Nanobody variants against a Methanocella cation transport ATPase

The target is a cation transport ATPase from Methanocella containing a heavy-metal-associated domain, and its sequence here may cover just one domain: MEAKEQKKVVLMLENLSCPDCAMKIGAALKHSKGVFDAEVLYTTSKVRVVYDPKLTKAENFVKIIEDIGYGVKEIKHLS

The starting nanobody, numbered sequentially rather than by an antibody scheme, is: EVQLVESGGGLVQAGGSLRLSCAASGSISDIIVSRWYRQAPGKQRELVASILSSGSTRYVDSVKGRFTISRDNAENTLYLQMNSLKPEDTAVYYCWDLDESYDGKGYWGQGTQVTVSS

A model of the two together, with the target as the first chain:
Amino acid sequence: MEAKEQKKVVLMLENLSCPDCAMKIGAALKHSKGVFDAEVLYTTSKVRVVYDPKLTKAENFVKIIEDIGYGVKEIKHLS
Amino acid sequence: EVQLVESGGGLVQAGGSLRLSCAASGSISDIIVSRWYRQAPGKQRELVASILSSGSTRYVDSVKGRFTISRDNAENTLYLQMNSLKPEDTAVYYCWDLDESYDGKGYWGQGTQVTVSS
């Protein structure tokens, strides 16, 4: 059994103005492969994701968010 | 540093077609998502189309079925094929790339004018 590696990323969104949309984004990310946790920071339009880099990558989070209808304008890796 | 240059804009009659290109100058980078935006006189800049590095695409409703975004990774060039153009498509078109290599920040092009006459 390999030790699980964790990475953190913050995705900066264009104009997150809908609380229901924020909840939908958070839920979709939490249910996606390789994600340990996802937090939507509604007031600053940021999404923080903690994930296993062997199972997923930040590009997949961008796809999920964009498919819901929100543009990602910046990605900041924290780990 | 990457610099984006749009080309292919111009004057075209309604119903016509244009193909916009956006070439990156500088080092090849890890682009995650590419987009075309447009800004009509007196209006805010709006998203037109986006393409992920995976090839997945998204369009604003007003251009669906008429515009096609694509990317040639070998040439590091982003395209927007615009068919069935309407006067309301008149705008300055900007390309934008989100680059993983440089702290995950996006880069803007300078813009190319598209004018659709009736």
């Amino acid at each position: 059994m390999e030790a699980k590696e964790q990475k953190k990323v913050v995705l900066m969104l264009e104009n997150l103005s809908c609380p229901d949309c924020a909840m939908k984004i958070g839920a979709a990310l939490k249910h996606s492969k390789g994600v340990f946790d996802a937090e939507v920071l509604y007031t600053t339009s940021k999404v923080r994701v903690v994930y296993d880099p062997k199972l997923t990558k930040a590009e997949n989070f961008v796809k999920i968010i964009e498919d819901i209808g929100y543009g990602v304008k910046e990605i900041k890796h924290l780990s | 540093e990457v610099q984006l240059v749009e080309s292919g804009g111009g004057l075209v009659q309604a119903g016509g077609s244009l193909r916009l290109s956006c070439a990156a100058s500088g080092s090849i980078s890890d682009i995650i998502v590419s987009r075309w935006y447009r800004q009509a006189p007196g209006k805010q800049r709006e998203l037109v189309a986006s393409i992920l590095s995976s090839g997945s695409t998204r369009y604003v409703d007003s251009v669906k079925g008429r515009f096609t975004i694509s990317r040639d990774n070998a040439e590091n060039t982003l395209y927007l094929q615009m068919n069935s153009l309407k006067p309301e498509d008149t705008a300055v078109y900007y390309c934008w790339d989100l680059d993983e290599s440089y702290d995950g920040k996006g880069y803007w092009g300078q813009g190319t004018q598209v004018t659709v006459s009736s």

All structures and effects on binding described here are computed, not measured.

The first variant, Leu52His in the nanobody's CDR2, is expected to enhance affinity. Leucine only rests against target Lys63. Histidine keeps that contact, reaches Val62 and hydrogen-bonds to the backbone of Glu59, so a ring that can both pack and bond seems to suit this partly polar target helix. Elsewhere, binder Ser54 meets Lys63, while binder Glu100 trades a hydrogen bond to target His77 for one to the Ala58 backbone and a contact with Lys57. This variant becomes the parent sequence.

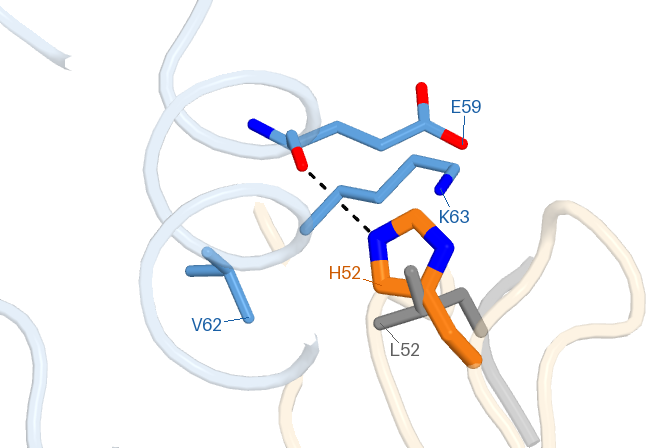
Leu52His beside target Glu59, Val62 and Lys63, with the old side chain in gray, the new one in orange and target residues in blue. Dashes in these pictures mark polar contacts in a single prediction; the description keeps to bonds found in a majority of the models.

Combining Arg35Val in CDR1 with Asp99Thr and Asp103Arg in CDR3 makes the nanobody far less likely to bind, by the model. No reliable complex emerges, and the parent sequence stays. Binder Arg35 forms salt bridges with target Glu14 and Glu66, lies against Gly71 and hydrogen-bonds to the Val72 backbone, a set of contacts that a short, uncharged valine could hardly reproduce. Binder Asp103 also engages target Lys76 and His77, whereas Asp99 only grazes Ile75. The Arg35 mutation is a plausible cause, but is not isolated here.

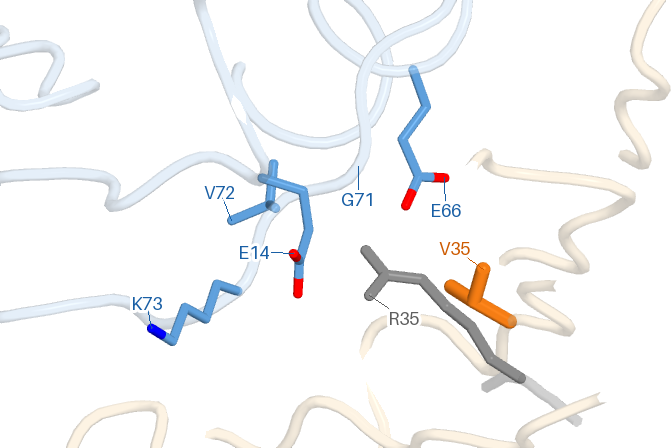
Arg35Val with target Glu14, Glu66, Gly71, Val72 and Lys73.

Asp103Thr leaves predicted affinity about the same and is not retained. Threonine gives up packing against target His77 but still bonds to its backbone and touches Lys76. A negative charge appears unnecessary at this binder position, even beside a lysine.

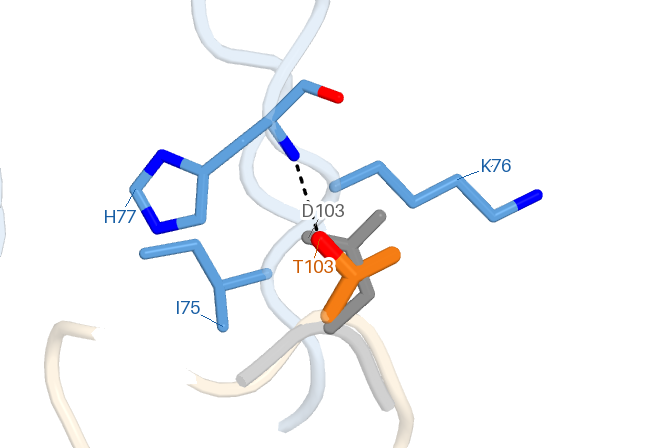
Asp103Thr with target Ile75, Lys76 and His77.

Arg35His together with Ser53Tyr in CDR2 is expected to reduce affinity greatly. The model cannot place this variant with confidence, and it is set aside. Histidine is shorter than arginine and mostly neutral, a poor match for target Glu14 and Glu66. Tyrosine adds bulk where the binder's small Ser53 hydrogen-bonds to target Glu59. Either could be responsible.

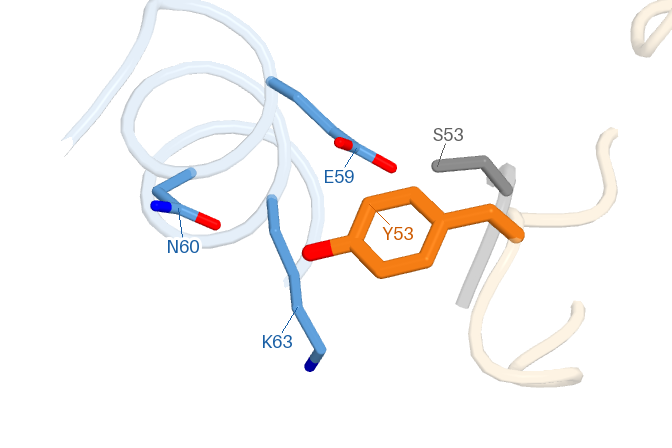
Ser53Tyr overlaid on the parent's pose, near target Glu59, Asn60 and Lys63.

With Lys105Arg in CDR3, the modelled chance of binding hardly moves, so the parent sequence keeps its lysine. Both side chains lie against target Glu74 without forming a salt bridge. Binder Ser56 gains a hydrogen bond to target Asp67, His52 gains packing on Glu59, and Glu100 exchanges its Lys57 and Ala58 contacts for a bond to His77. These shifts seem to balance out.

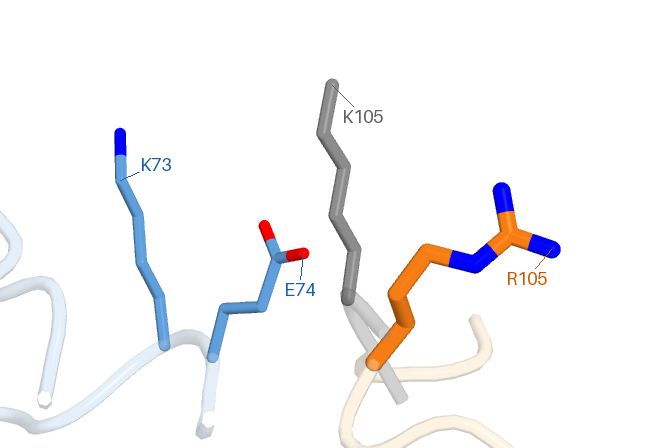
Lys105Arg with target Lys73 and Glu74.

Gly104Tyr, in CDR3, is expected to reduce affinity and is dropped. The backbone hydrogen bond to target Ile75 survives, and the ring adds packing against Ile75 and His77, but binder Glu100 loses its hold on Lys57 and Ala58. Lys105Arg loses the same contacts without a penalty, so they are an incomplete explanation. Glycine may let the loop sit against the target strand in a way that a bulky residue hinders.

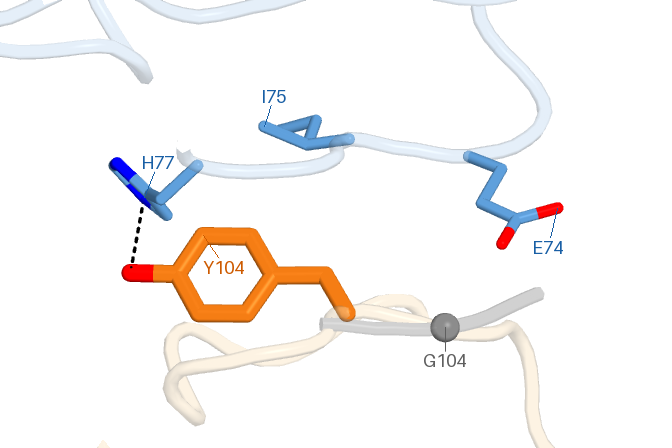
Gly104Tyr with target Glu74, Ile75 and His77.

By the model, Arg35Gly is far less likely to bind. It yields no dependable complex and is discarded. Glycine has no side chain to pair with target Glu14 and Glu66 or to reach the Val72 backbone. Because this mutation stands alone, it points directly to binder Arg35 as an anchor, and losing that anchor could suffice to explain both earlier variants that replace it.

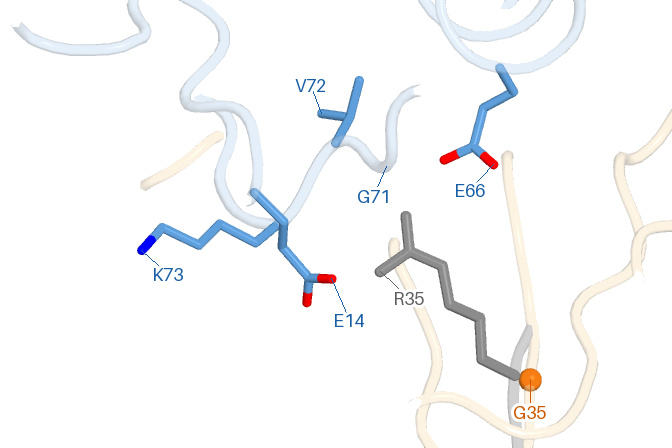
Arg35Gly overlaid on the parent's pose, near target Glu14, Glu66, Gly71 and Val72.

The CDR3 pair Ser101Tyr and Tyr102His is expected to enhance affinity, and both mutations enter the parent sequence. Ser101 has no stable contact with the target, and Tyr101 merely brushes Lys57 and His77. Binder residue 102 grazes target Ile75 before and after, while His52 picks up packing on Glu59. These small changes do not explain the gain well, and neither mutation can be credited alone.

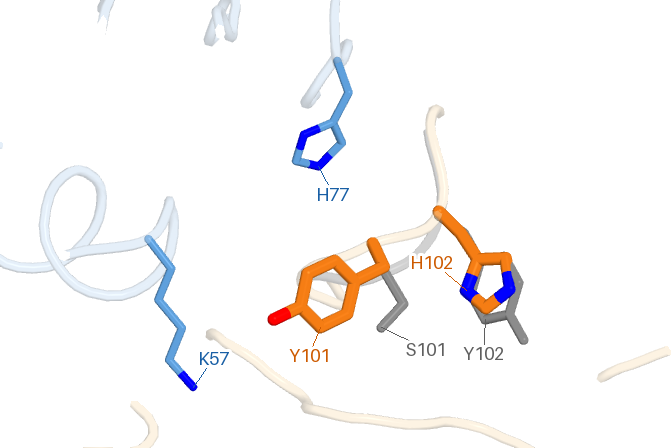
Ser101Tyr and Tyr102His with target Lys57 and His77.

Val33Gln in CDR1 has no clear effect on predicted affinity and is not adopted at this step. Valine scarcely reaches target Glu66, whereas the longer, polar glutamine hydrogen-bonds to it. At the same time, binder Glu100 comes close to target Glu59, and repulsion between the two acids may offset the new bond.

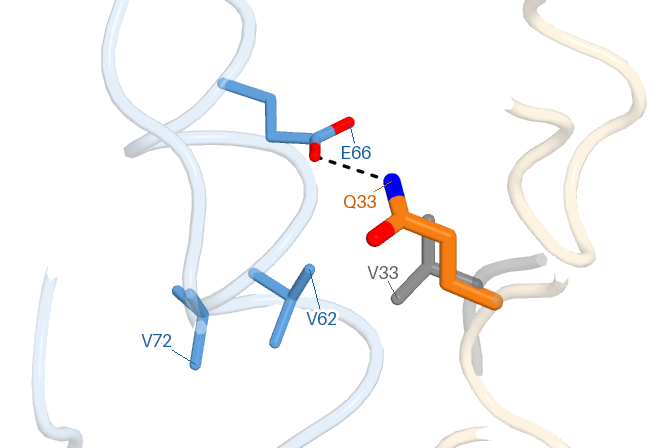
Val33Gln with target Val62, Glu66 and Val72.

Pairing Arg35Phe with Tyr101Ile is expected to reduce affinity sharply. No convincing binding mode is found, and the parent sequence stands. Phenylalanine is large, but it offers neither the charge for target Glu66 nor a hydrogen-bond donor for the Val72 backbone. Since binder Tyr101 is peripheral, the loss of Arg35 is the likelier cause, in keeping with Arg35Gly.

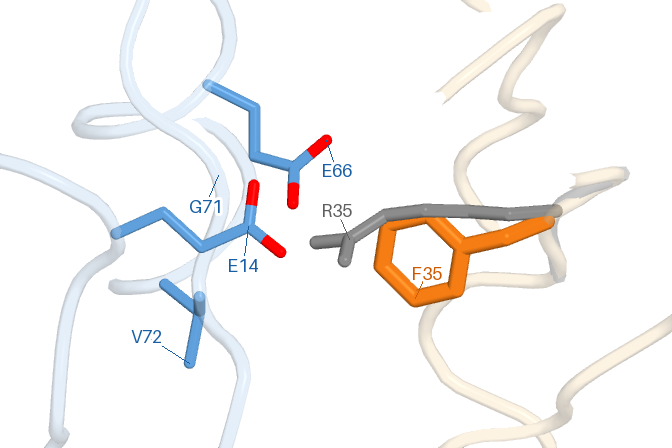
Arg35Phe overlaid on the parent's pose, near target Glu14, Glu66, Gly71 and Val72.

A variant carrying Val33Gln, Asp103Thr and Lys105Pro is more likely to bind, by the model, and becomes the parent sequence. Gln33 again bonds to target Glu66, Thr103 holds Lys76 and the His77 backbone, and Pro105 lies against Glu74 as lysine did. Binder Gly106 gains a backbone hydrogen bond with target Lys73, extending the pairing between CDR3 and the target strand. Meanwhile, binder His52 loses touch with Val62 and Glu100 approaches Glu59. The first two mutations were each neutral in earlier variants, so proline may help by stiffening the loop, but it is not tested alone and the benefit may need the combination.

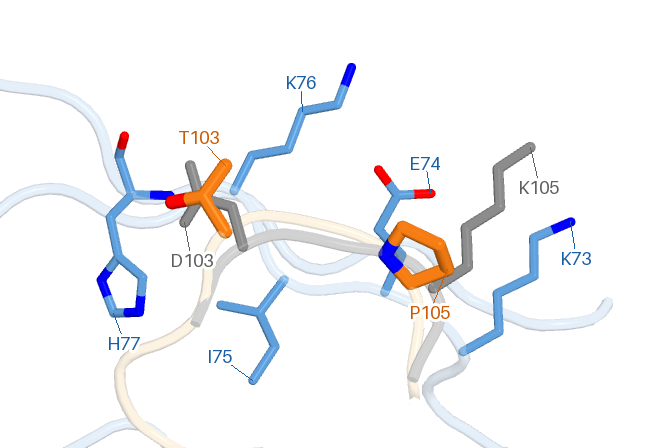
Asp103Thr and Lys105Pro along target Lys73, Glu74, Ile75, Lys76 and His77.

Glu100Leu in CDR3 brings a large drop in expected affinity and is not kept. Leucine removes the like-charge pairing with target Glu59 and preserves both the Ala58 packing and the backbone bond to His77. However, it loses the Lys57 contact and the hydrogen bonds to the backbones of Ala58 and Glu59. Binder Ile32 and Ser53 also lose packing on those two residues, respectively. Glutamate probably caps the exposed backbone NH groups at the start of the target helix, a role that appears to outweigh the nearby repulsion.

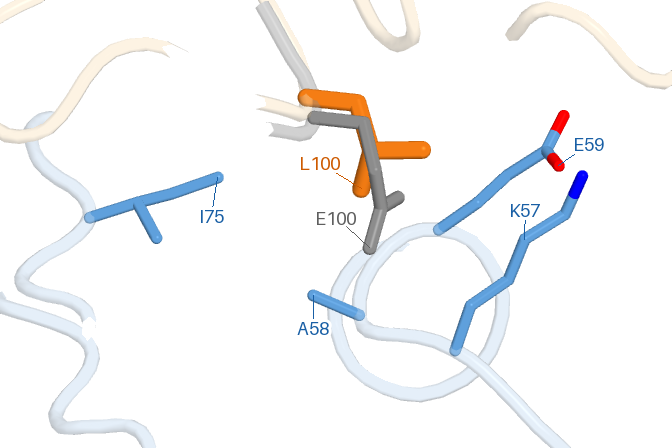
Glu100Leu with target Lys57, Ala58, Glu59 and Ile75.

Tyr101Gln is about as likely to bind as the parent sequence, by the model, and tyrosine stays. The faint contact with target Lys57 disappears, while that with His77 remains. This position at the rim of the interface does not seem to need an aromatic ring.

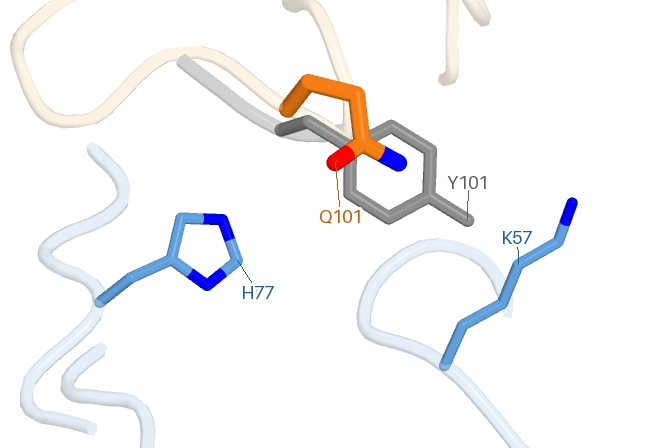
Tyr101Gln with target Lys57 and His77.

The CDR1 mutations Asp30Tyr, Ile32Phe and Gln33Ile together are expected to reduce affinity severely. The variant has no trustworthy pose and is dropped. Binder Ile32 fits against target Ala58, Glu59 and Val62, where phenylalanine may be too large. Isoleucine at 33 cannot hydrogen-bond to target Glu66, although the similar valine was tolerated earlier, and Asp30 only skims Lys57. Crowding at 32 is a reasonable but untested explanation.

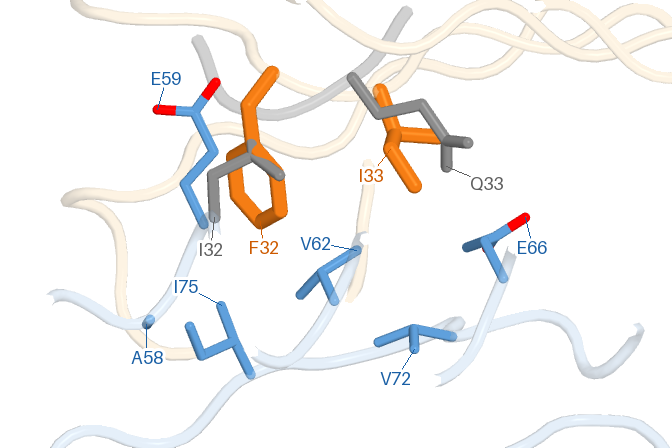
Ile32Phe and Gln33Ile with target Ala58, Glu59, Val62 and Glu66.

With Arg58Val in CDR2 and Leu98Val in CDR3, binding becomes much less likely in the model. No well-defined complex forms, and neither mutation is retained. Binder Arg58 makes salt bridges with target Glu66 and Asp67 and bonds to the Glu66 backbone, none of which a valine side chain can do. At 98, the shorter valine may also weaken the hydrophobic contact with target Ile75. The two effects cannot be separated.

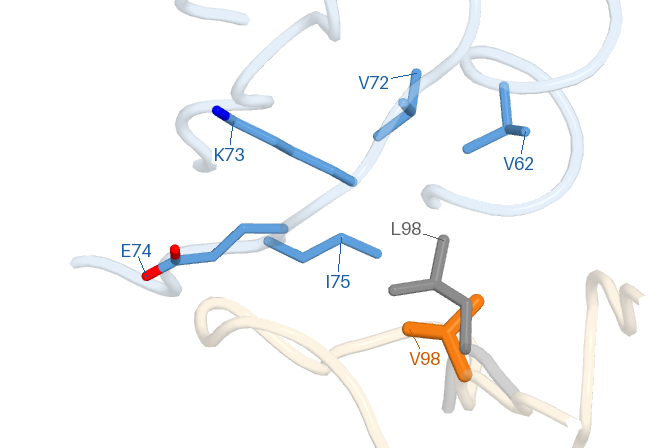
Leu98Val overlaid on the parent's pose, near target Val62, Val72 and Ile75.

Ser53Asn with Pro105Leu is expected to reduce affinity by a wide margin, leaving the parent sequence in place. The direct contacts explain little: Asn53 still bonds to and packs against target Glu59, and Leu105 still meets Glu74. Elsewhere, binder Gln33 exchanges its hydrogen bond to Glu66 for simple packing, Ile32 loses Ala58, and Glu100 leaves Lys57 and touches Ile75. A larger residue at 53 or a looser CDR3 may shift the overall fit.

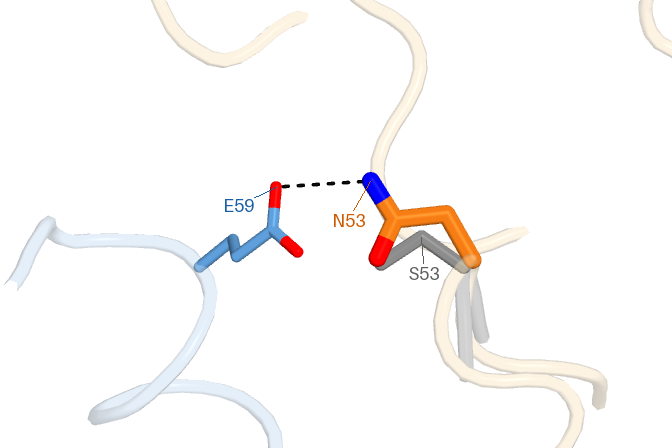
Ser53Asn with target Glu59.

The model rates the combination of Ser53Pro, Ser54Tyr and Thr103Arg far less likely to bind. It cannot settle on a pose, and the variant is set aside. Proline removes the hydroxyl that can bond to target Glu59 and may distort CDR2. Tyrosine adds bulk where serine just brushes target Lys63, and arginine brings positive charge toward target Lys76. Any of these could contribute.

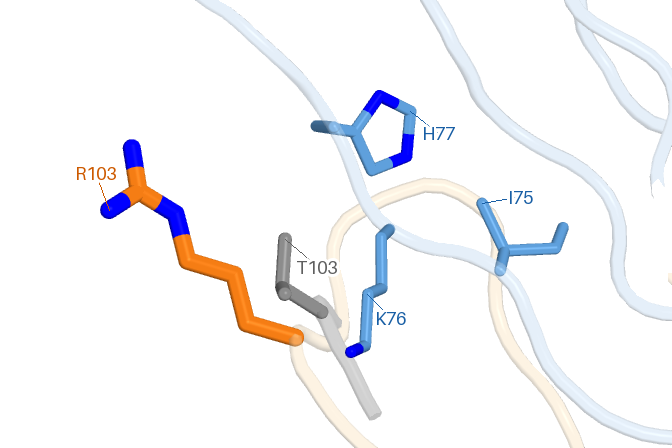
Thr103Arg with target Ile75, Lys76 and His77.

Gln33Glu is expected to reduce affinity greatly. No reliable complex is obtained, and glutamine stays. The two side chains are nearly the same shape, but glutamate replaces a hydrogen-bond donor with a negative charge facing target Glu66. Since valine is tolerated here without that bond, repulsion is a more likely cause than the missing bond itself.

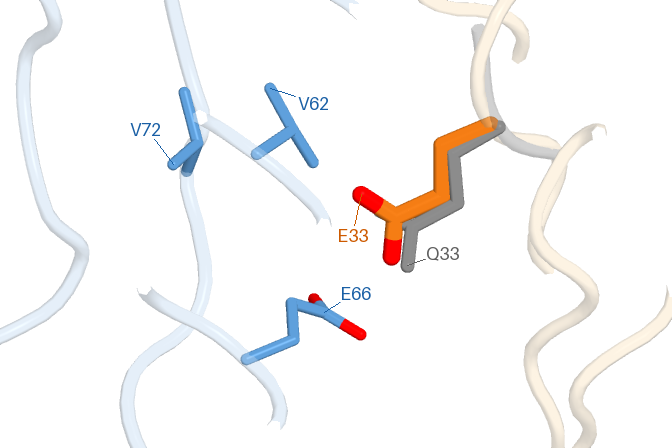
Gln33Glu overlaid on the parent's pose, near target Val62, Glu66 and Val72.

Introducing Gln33Tyr, His52Asn and Leu98Tyr gives a variant that is far less likely to bind, by the model. Its placement is uncertain, and it is discarded. The tyrosines may crowd the sites where binder Gln33 meets target Glu66 and Leu98 meets Ile75, while asparagine offers less surface than histidine for packing against Glu59 and Lys63. No single mutation can be blamed.

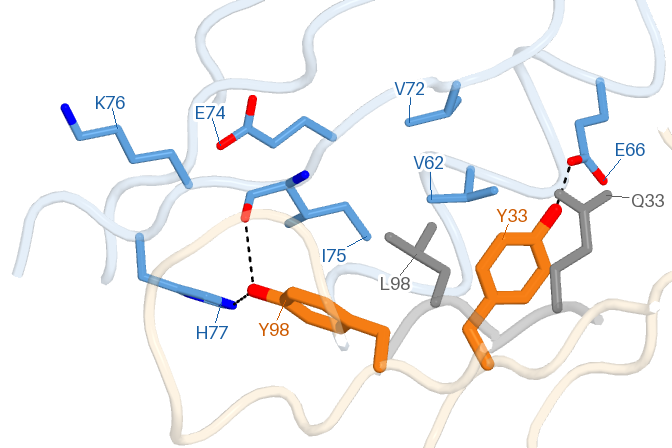
Leu98Tyr and Gln33Tyr with target Val62, Glu66, Val72 and Ile75.

The best design overall carries Val33Gln, Leu52His, Ser101Tyr, Tyr102His, Asp103Thr and Lys105Pro. Its interface is modelled with confidence, and it is predicted to be far more likely to bind than the starting nanobody.

Its sequence is: EVQLVESGGGLVQAGGSLRLSCAASGSISDIIQSRWYRQAPGKQRELVASIHSSGSTRYVDSVKGRFTISRDNAENTLYLQMNSLKPEDTAVYYCWDLDEYHTGPGYWGQGTQVTVSS

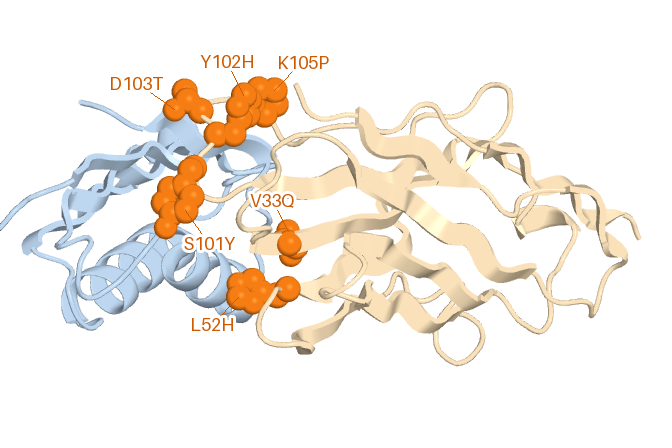
The whole final complex, with the target in pale blue, the binder in pale orange and side chains that differ from the start as orange spheres.

The predictions favor a binder that meets the target's acidic Glu14, Glu66 and Asp67 with long, positively charged side chains. Arg35 has the clearest support, and Arg58 appears to serve a similar role. At binder position 33, a neutral residue such as glutamine suits target Glu66. Along the target helix from Ala58 to Lys63, the preferred arrangement is an aliphatic Ile32, a small polar Ser53, a His52 that both packs and bonds, and a Glu100 that accepts hydrogen bonds from the helix backbone.

Along the target strand from Lys73 to His77, the predictions favor backbone pairing through binder Gly104 and Gly106, with Trp96 against Lys73, Leu98 against Ile75 and Pro105 against Glu74. Position 101 accepts tyrosine or glutamine, and 103 accepts aspartate or threonine. The clearest things to avoid are losing Arg35, placing an acid at 33, making 100 hydrophobic and adding bulk at 104. Changes at 32, 53, 58 and 98 also call for caution, although the evidence against them comes only from combined mutations.